# Fitting a minibinder to an antitoxin domain

This site poses a problem of mixed chemistry: oily side chains, which favor burial, lie among charged and polar ones, which need water or a suitable partner. It belongs to the antitoxin Xre/MbcA/ParS-like toxin-binding domain-containing protein of Croceicoccus pelagius, and the binder is a 63-residue miniprotein with two helices.

Target sequence: MLSANVAIGIRQVTRNFLYSPAELTDRLDLHFNEATVLKLNKLKTRALLSSIVDDLRVIVGDRSVVNWIRASNPSFEGRSAIEVMLGDAHGVERVQRYVKAVAINPW

Starting binder: SEAERIGAMLDARLEEEMERLYEEAEEDFENALGDPEKMRRFKERMKAARERVIDEVDAEGDQ

Here is the predicted structure of the unmutated complex.
């Protein structure tokens, strides 16, 4: 039987919250349509996007997440991160790896 | 909507599996309290376990 205090403690130290599809569309300024929501129903995709949002909030601040996601980026050959995520087959994974690398090894 | 119902079902399945992981992890968590290196390793193991659970639940939803 799992103690309530232990369950709370585990959730606090792991901090792996999963944003809802609505929260992600808001935080990333996405078009909220059926195709986008269906893509967000993959837990892996939501987890990758949630990781991206959480890391970016630390790197650039809450108010700058959308600006960063939409800005032309030399690491993506001049495309924005959102263009990579929507346009490439493994684009979300690519952006997540890039953002995680920056978060771990900031300059 | 239908997409929202699917999302809610996936969240419920994930929570069920995560509760099982937390039950299995209780002793390791308690042993890591007050030991920063054990806690770091615990966090790494839990991250890996959560990733596996996510893959399993997604695979179920793809059927």
């Amino acid at each position: 039987m799992l103690s309530a205090n232990v369950a709370i403690g585990i959730r606090q130290v792991t901090r792996n919250f999963l944003y809802s599809p609505a929260e992600l569309t808001d935080r990333l300024d996405l078009h909220f349509n059926e195709a986008t929501v269906l893509k967000l129903n993959k837990l892996k995709t939501r987890a990758l996007l949630s990781s991206i949002v959480d890391d970016l909030r630390v790197i650039v601040g809450d108010r700058s997440v959308v600006n960063w996601i939409r800005a032309s980026n030399p690491s993506f050959e001049g495309r924005s991160a959102i263009e990579v995520m929507l346009g490439d087959a493994h684009g979300v994974e690519r952006v997540q790896r890039y953002v995680k690398a920056v978060a771990i090894n900031p300059w | 909507s239908e997409a929202e119902r699917i999302g809610a079902m996936l969240d419920a399945r994930l929570e069920e599996e995560m509760e099982r992981l937390y039950e299995e992890a209780e002793e390791d968590f308690e042993n890591a309290l007050g030991d920063p290196e054990k806690m770091r390793r615990f966090k790494e193991r839990m991250k890996a376990a959560r990733e596996r659970v996510i893959d399993e639940v997604d695979a179920e939803g793809d059927q």

Every structure and outcome here is a model's prediction, and none comes from an experiment. Each variant changes the binder and is compared with the reference, the best design so far, which at first is the starting binder.

## 1. What does changing glutamate 26 to aspartate do?

Result: The modelled interface is about as good as before. On the binder's first helix, Asp26 rests against the target's Leu2 and Val6, just as Glu26 does. The shorter side chain keeps its charge and its neighbors, so the extra length seems unnecessary. The reference stays.

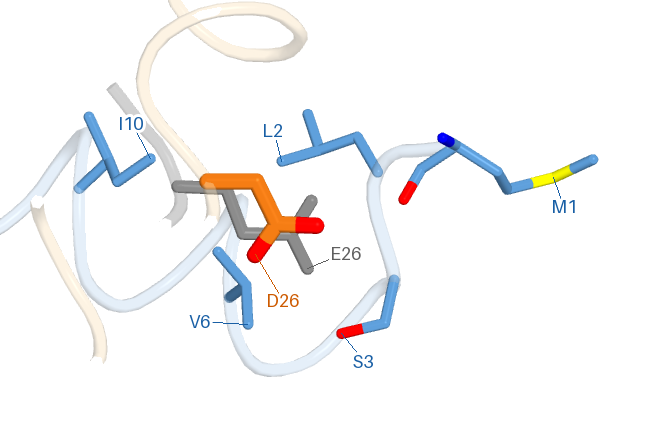
Glutamate 26 to aspartate near the target's Leu2 and Val6, with the old side chain gray, the new one orange and target residues blue. Dashes in these pictures mark polar contacts in a single prediction; the text goes by what most predictions agree on, which may be fewer bonds.

## 2. What about glutamate 23 to lysine with isoleucine 54 to leucine?

Result: The model sees little difference, and neither change is kept. On the first helix, Lys23 gives up the glutamate's contact with the target's Leu2. On the second, Leu54 meets the target's Leu43 and Lys44 as isoleucine does, plausibly because the two are equally large and oily.

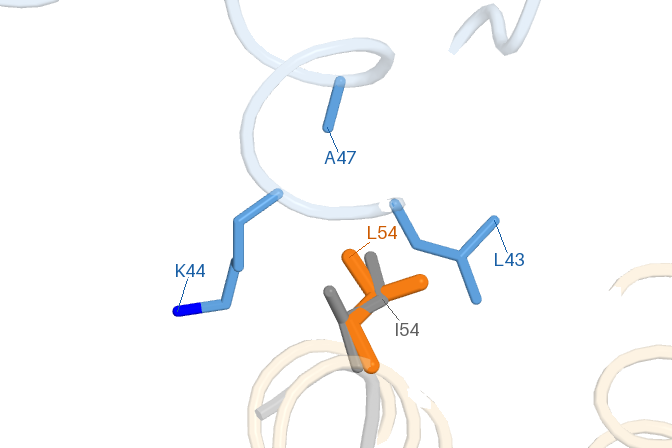
Isoleucine 54 to leucine beside the target's Leu43, Lys44 and Ala47.

## 3. How does aspartate 11 to glutamate with arginine 50 to glycine fare?

Result: This variant is far less likely to bind, by the model, and is dropped. In the reference, first-helix Asp11 forms a salt bridge with the target's Arg46, while second-helix Arg50 lies against the target's Asn16. The variant cannot be placed reliably, leaving no contacts to interpret. Glutamate may misplace the charge, or flexible glycine may loosen the helix.

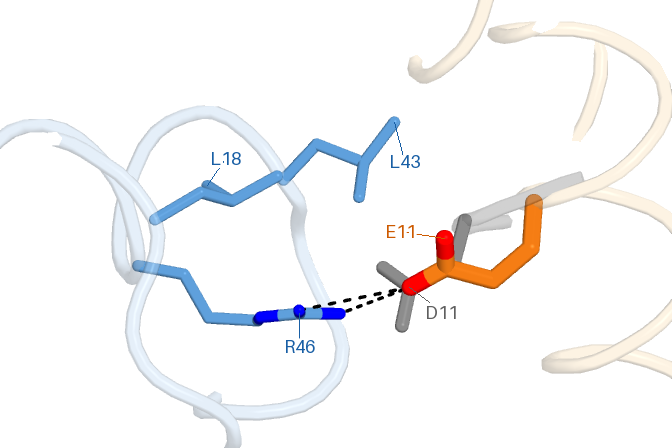
Aspartate 11 to glutamate, shown with the target's Leu18, Leu43 and Arg46.

## 4. What follows from glutamate 51 to tryptophan?

Result: The modelled interface improves, and this variant becomes the reference. Glu51, on the second helix, has no lasting contact with the target, whereas Trp51 reaches the target's Ala47 and Leu48. Its broad ring probably shields this oily patch from water. The binder's Asp55 also gains a salt bridge to the target's Lys44.

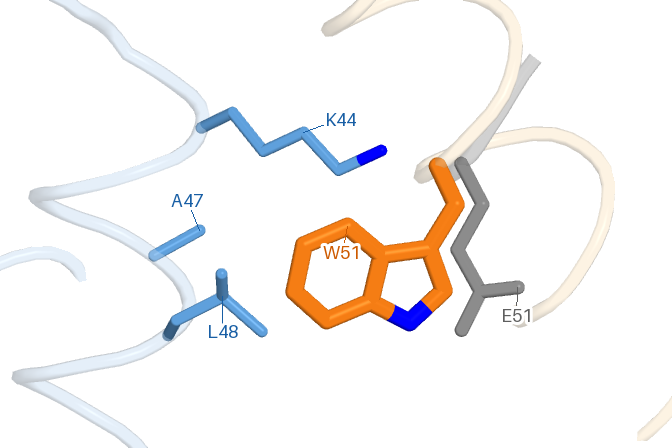
Glutamate 51 to tryptophan beside the target's Lys44, Ala47 and Leu48.

## 5. Does phenylalanine 29 to tyrosine make a difference?

Result: Hardly any, by the model, so Phe29 stays. Either ring extends from the first helix onto the target's Val6, Gly9, Ile10 and Val13. Since glycine has no side chain, it likely leaves room for a flat ring, and tyrosine's hydroxyl adds no evident benefit.

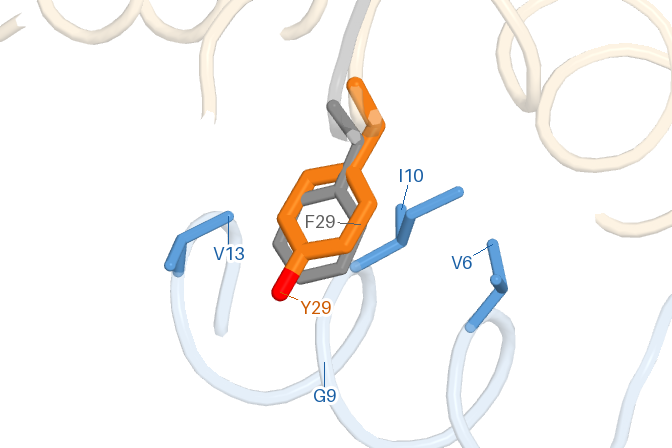
Phenylalanine 29 to tyrosine against the target's Val6, Gly9, Ile10 and Val13.

## 6. What if we change aspartate 11 to asparagine and aspartate 62 to asparagine?

Result: The modelled interface deteriorates sharply, and both aspartates stay. In the reference, Asp11 pairs with the target's Arg46, and Asp62, at the end of the second helix, with its Lys42. The variant has no dependable placement. Asparagine keeps roughly the same shape but lacks the charge, suggesting that at least one of these pairings matters.

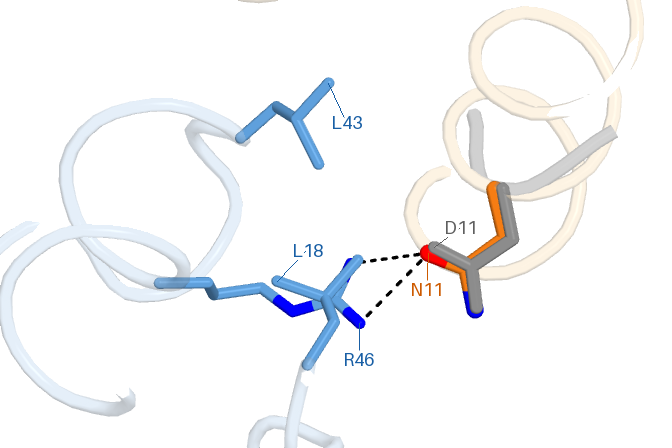
Aspartate 11 to asparagine, shown with the target's Leu18, Leu43 and Arg46.

## 7. How about arginine 50 to methionine with isoleucine 54 to valine?

Result: Binding is much less likely, by the model, and the reference stands. Met50 leaves the target's Asn16 for its Phe17 and Ala47, while the smaller Val54 still meets its Leu43 and Lys44. Elsewhere, binder Leu10 loses target Leu43, and the bridge from binder Asp55 to target Lys44 disappears. The new oily contacts apparently cannot compensate, though either change could be responsible.

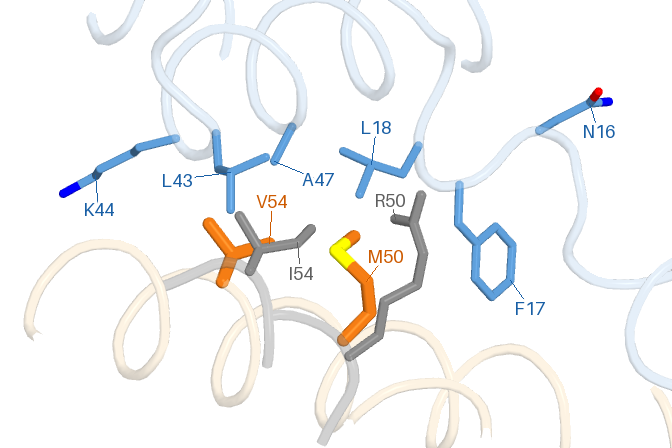
Isoleucine 54 to valine and arginine 50 to methionine near the target's Asn16, Phe17, Leu43, Lys44 and Ala47.

## 8. What comes of glutamate 26 to methionine with phenylalanine 42 to methionine?

Result: The modelled interface deteriorates, so both changes are discarded. Met26 adds the target's Ile10 to the glutamate's contacts, but second-helix Met42 loses the hold that phenylalanine has on that same residue. Binder Phe29 also slips off target Gly9. A flexible chain may be a poor substitute for the ring at 42, although this pair cannot establish that.

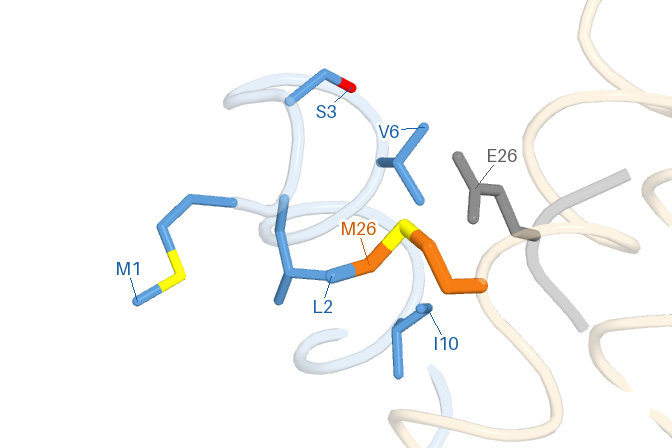
Glutamate 26 to methionine near the target's Leu2, Val6 and Ile10.

## 9. Where does lysine 43 to alanine with isoleucine 54 to valine lead?

Result: The modelled interface deteriorates greatly, and the reference is unchanged. On the second helix, Ala43 still touches the target's Val13, and Val54 adds the target's Phe17 and Ala47 to its contacts. However, binder Phe29 loses Val13, Arg50 leaves the target's Asn16, and Glu19 loses a salt bridge to the target's Arg11. Shrinking both side chains may shift how the helices sit.

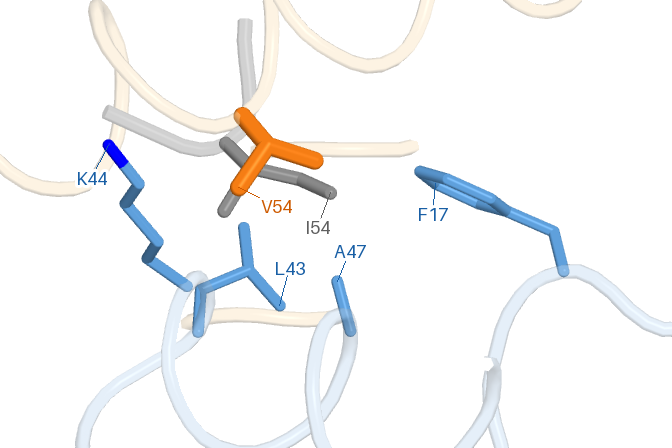
Isoleucine 54 to valine among the target's Phe17, Leu43, Lys44 and Ala47.

## 10. What happens with leucine 14 to tyrosine and glycine 61 to phenylalanine?

Result: The variant is more likely to bind, by the model, and both changes enter the reference. First-helix Leu14 only grazes the target's Leu18 and Leu43, whereas Tyr14 settles against them, plausibly filling a gap. Position 61, late in the second helix, has no stable target contact either way, but phenylalanine could steady the helix, so the credit is unresolved. The gain comes despite binder Asp55 losing its bridge to target Lys44.

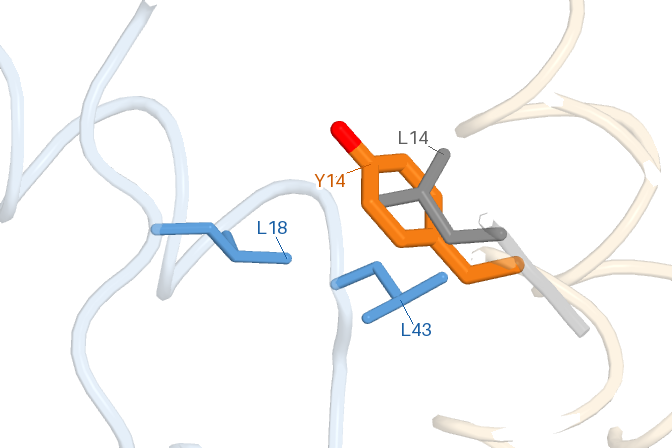
Leucine 14 to tyrosine beside the target's Leu18 and Leu43.

## 11. What is the effect of arginine 50 to tyrosine with aspartate 58 to valine?

Result: By the model, binding becomes far less likely, and neither change survives. Tyr50 trades the target's Asn16 for its Thr14 and Phe17, hydrogen bonding to the threonine. On the same helix, Val58 cannot reproduce aspartate's hydrogen bonds to the backbone of the target's Leu43 and Lys44. Binder Asp62 also loses its bridge to target Lys42. Leaving backbone groups without their partner may be part of the cost.

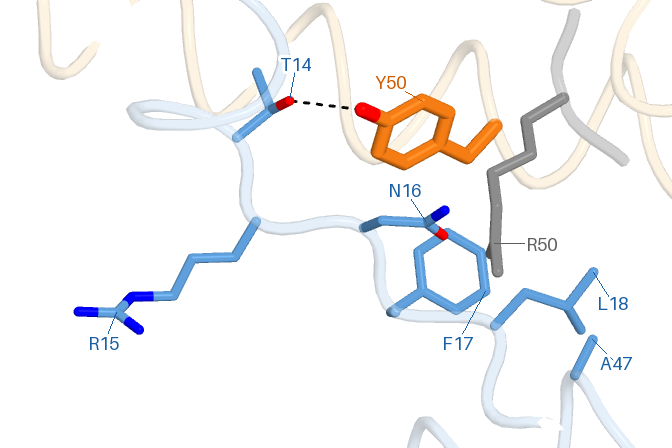
Arginine 50 to tyrosine near the target's Thr14, Asn16 and Phe17.

## 12. How does glutamate 4 to leucine with leucine 10 to arginine turn out?

Result: The modelled interface improves, making this the reference. Both changes lie on the first helix. Leu4 covers the target's oily Phe32 and Val37, where glutamate makes no regular contact. Arg10 keeps leucine's contact with the target's Leu43 and adds a hydrogen bond to the backbone of its Asn41. Binder Ser1 and Ala3 also gain hydrogen bonds to target Glu34. Either change, or both, may help seat this end of the helix.

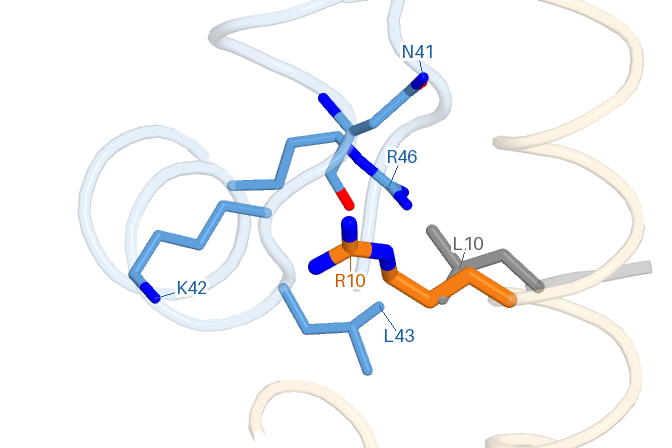
Leucine 10 to arginine beside the target's Asn41 and Leu43.

## 13. What if we try alanine 3 to leucine with glutamate 26 to glycine?

Result: The modelled interface holds roughly level, and the reference remains. Near the start of the first helix, Leu3 retains the target's Glu34, Leu38 and Asn41 but loses its Val37, and the hydrogen bonds to Glu34 vanish. Gly26 only brushes the target's Leu2, Val6 and Ile10. These lost contacts seem to cost little.

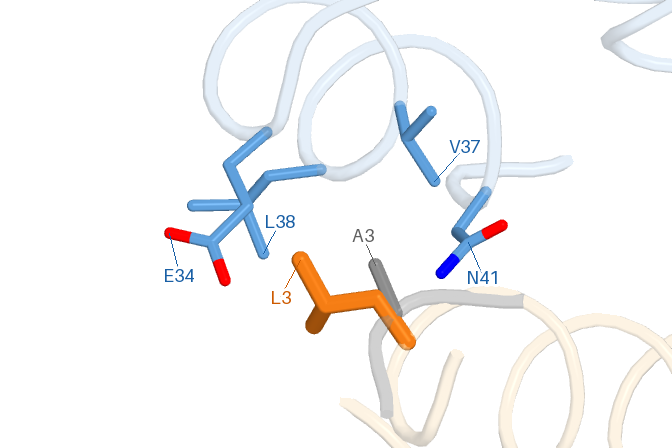
Alanine 3 to leucine near the target's Glu34, Val37, Leu38 and Asn41.

## 14. And alanine 3 to leucine with arginine 50 to methionine?

Result: This pair is less likely to bind, by the model, and is set aside. Leu3 behaves as in variant 13. Met50 lies on the target's Thr14 and Phe17, giving up arginine's contact with Asn16 and its hydrogen bond to the Phe17 backbone, which methionine's side chain cannot donate. Since Leu3 is tolerated in the previous pair, suspicion falls on position 50, without proof.

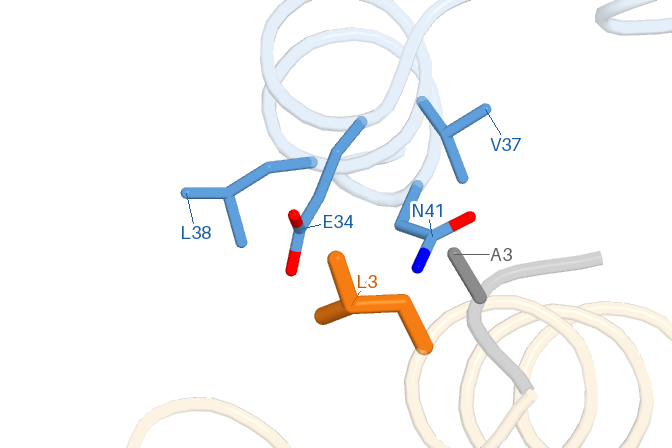
Alanine 3 to leucine, shown with the target's Glu34, Val37, Leu38 and Asn41.

## 15. What does phenylalanine 29 to tyrosine do in the current reference?

Result: The modelled interface is again essentially unchanged, and Phe29 is retained. Tyrosine covers the same Val6, Gly9, Ile10 and Val13 on the target, suggesting that the shared ring does the work.

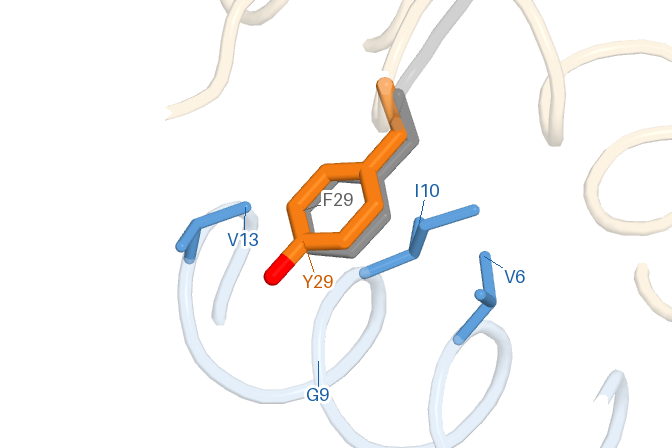
Phenylalanine 29 to tyrosine over the target's Val6, Gly9, Ile10 and Val13.

## 16. Does methionine 39 to isoleucine matter?

Result: The variant is about as likely to bind, by the model, so Met39 stays. Methionine reaches from the second helix to the target's Val13, which the shorter, branched isoleucine only skims. That contact appears to be a minor one.

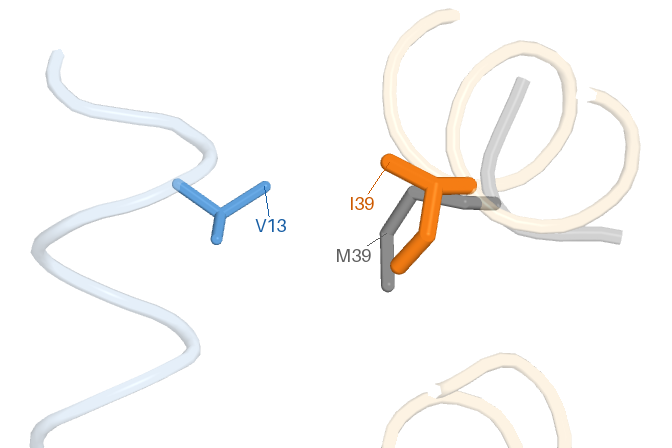
Methionine 39 to isoleucine near the target's Val13.

## 17. How does aspartate 11 to glutamine with isoleucine 54 to valine compare?

Result: The modelled interface deteriorates, and both changes are rejected. Gln11 replaces the salt bridge to the target's Arg46 with a hydrogen bond, probably a weaker link. Val54 keeps the target's Leu43 and Lys44 and adds its Phe17, while binder Leu4 loses target Phe32 and Arg50 leaves target Asn16. Lost charge, lost bulk or both could explain the decline.

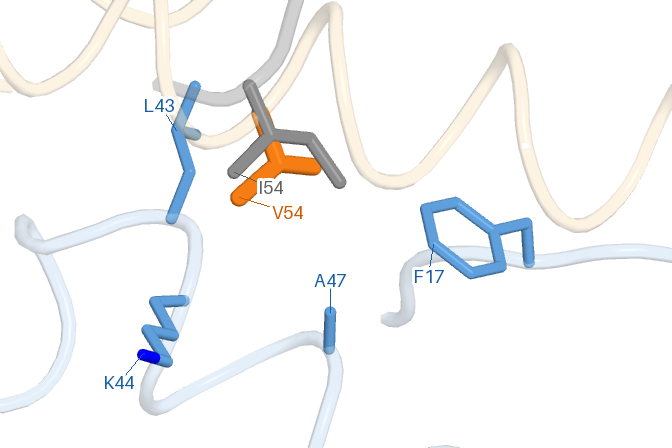
Isoleucine 54 to valine beside the target's Phe17, Leu43 and Lys44.

## What this target wants

The best design is variant 12, which carries Leu4, Arg10, Tyr14, Trp51 and Phe61. Its modelled interface is much better than the starting one and is predicted with confidence.

Final binder: SEALRIGAMRDARYEEEMERLYEEAEEDFENALGDPEKMRRFKERMKAARWRVIDEVDAEFDQ

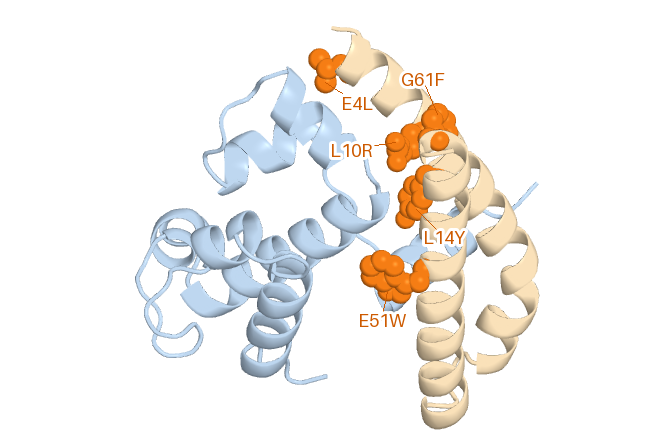
The final complex, with the target pale blue, the binder pale orange and side chains that differ from the start as orange spheres.

The predictions favor covering the target's oily patches with substantial side chains. The clearest case is binder Trp51 on target Ala47 and Leu48, the only improvement from a single change. Tyr14 on the target's Leu18 and Leu43, and Leu4 on its Phe32 and Val37, fit the same pattern, though each arrives with a second change. At binder position 29 either phenylalanine or tyrosine serves, and Phe42 seems worth keeping against target Ile10.

They also favor specific polar partners: binder Asp11 and Asp62 facing the target's Arg46 and Lys42, and binder Arg10, Arg50 and Asp58 hydrogen bonding to the target's backbone. Binder positions 3, 23, 26 and 39 appear more forgiving.

The changes to avoid, by the model, are replacing Asp11 or Arg50, removing the acids at 58 and 62, and shrinking Ile54 to valine, though leucine is tolerated there. Every variant with one of these changes fares worse, but always in a pair, so individual blame remains an inference. Extra oily contact is favored where it leaves the existing polar anchors in place.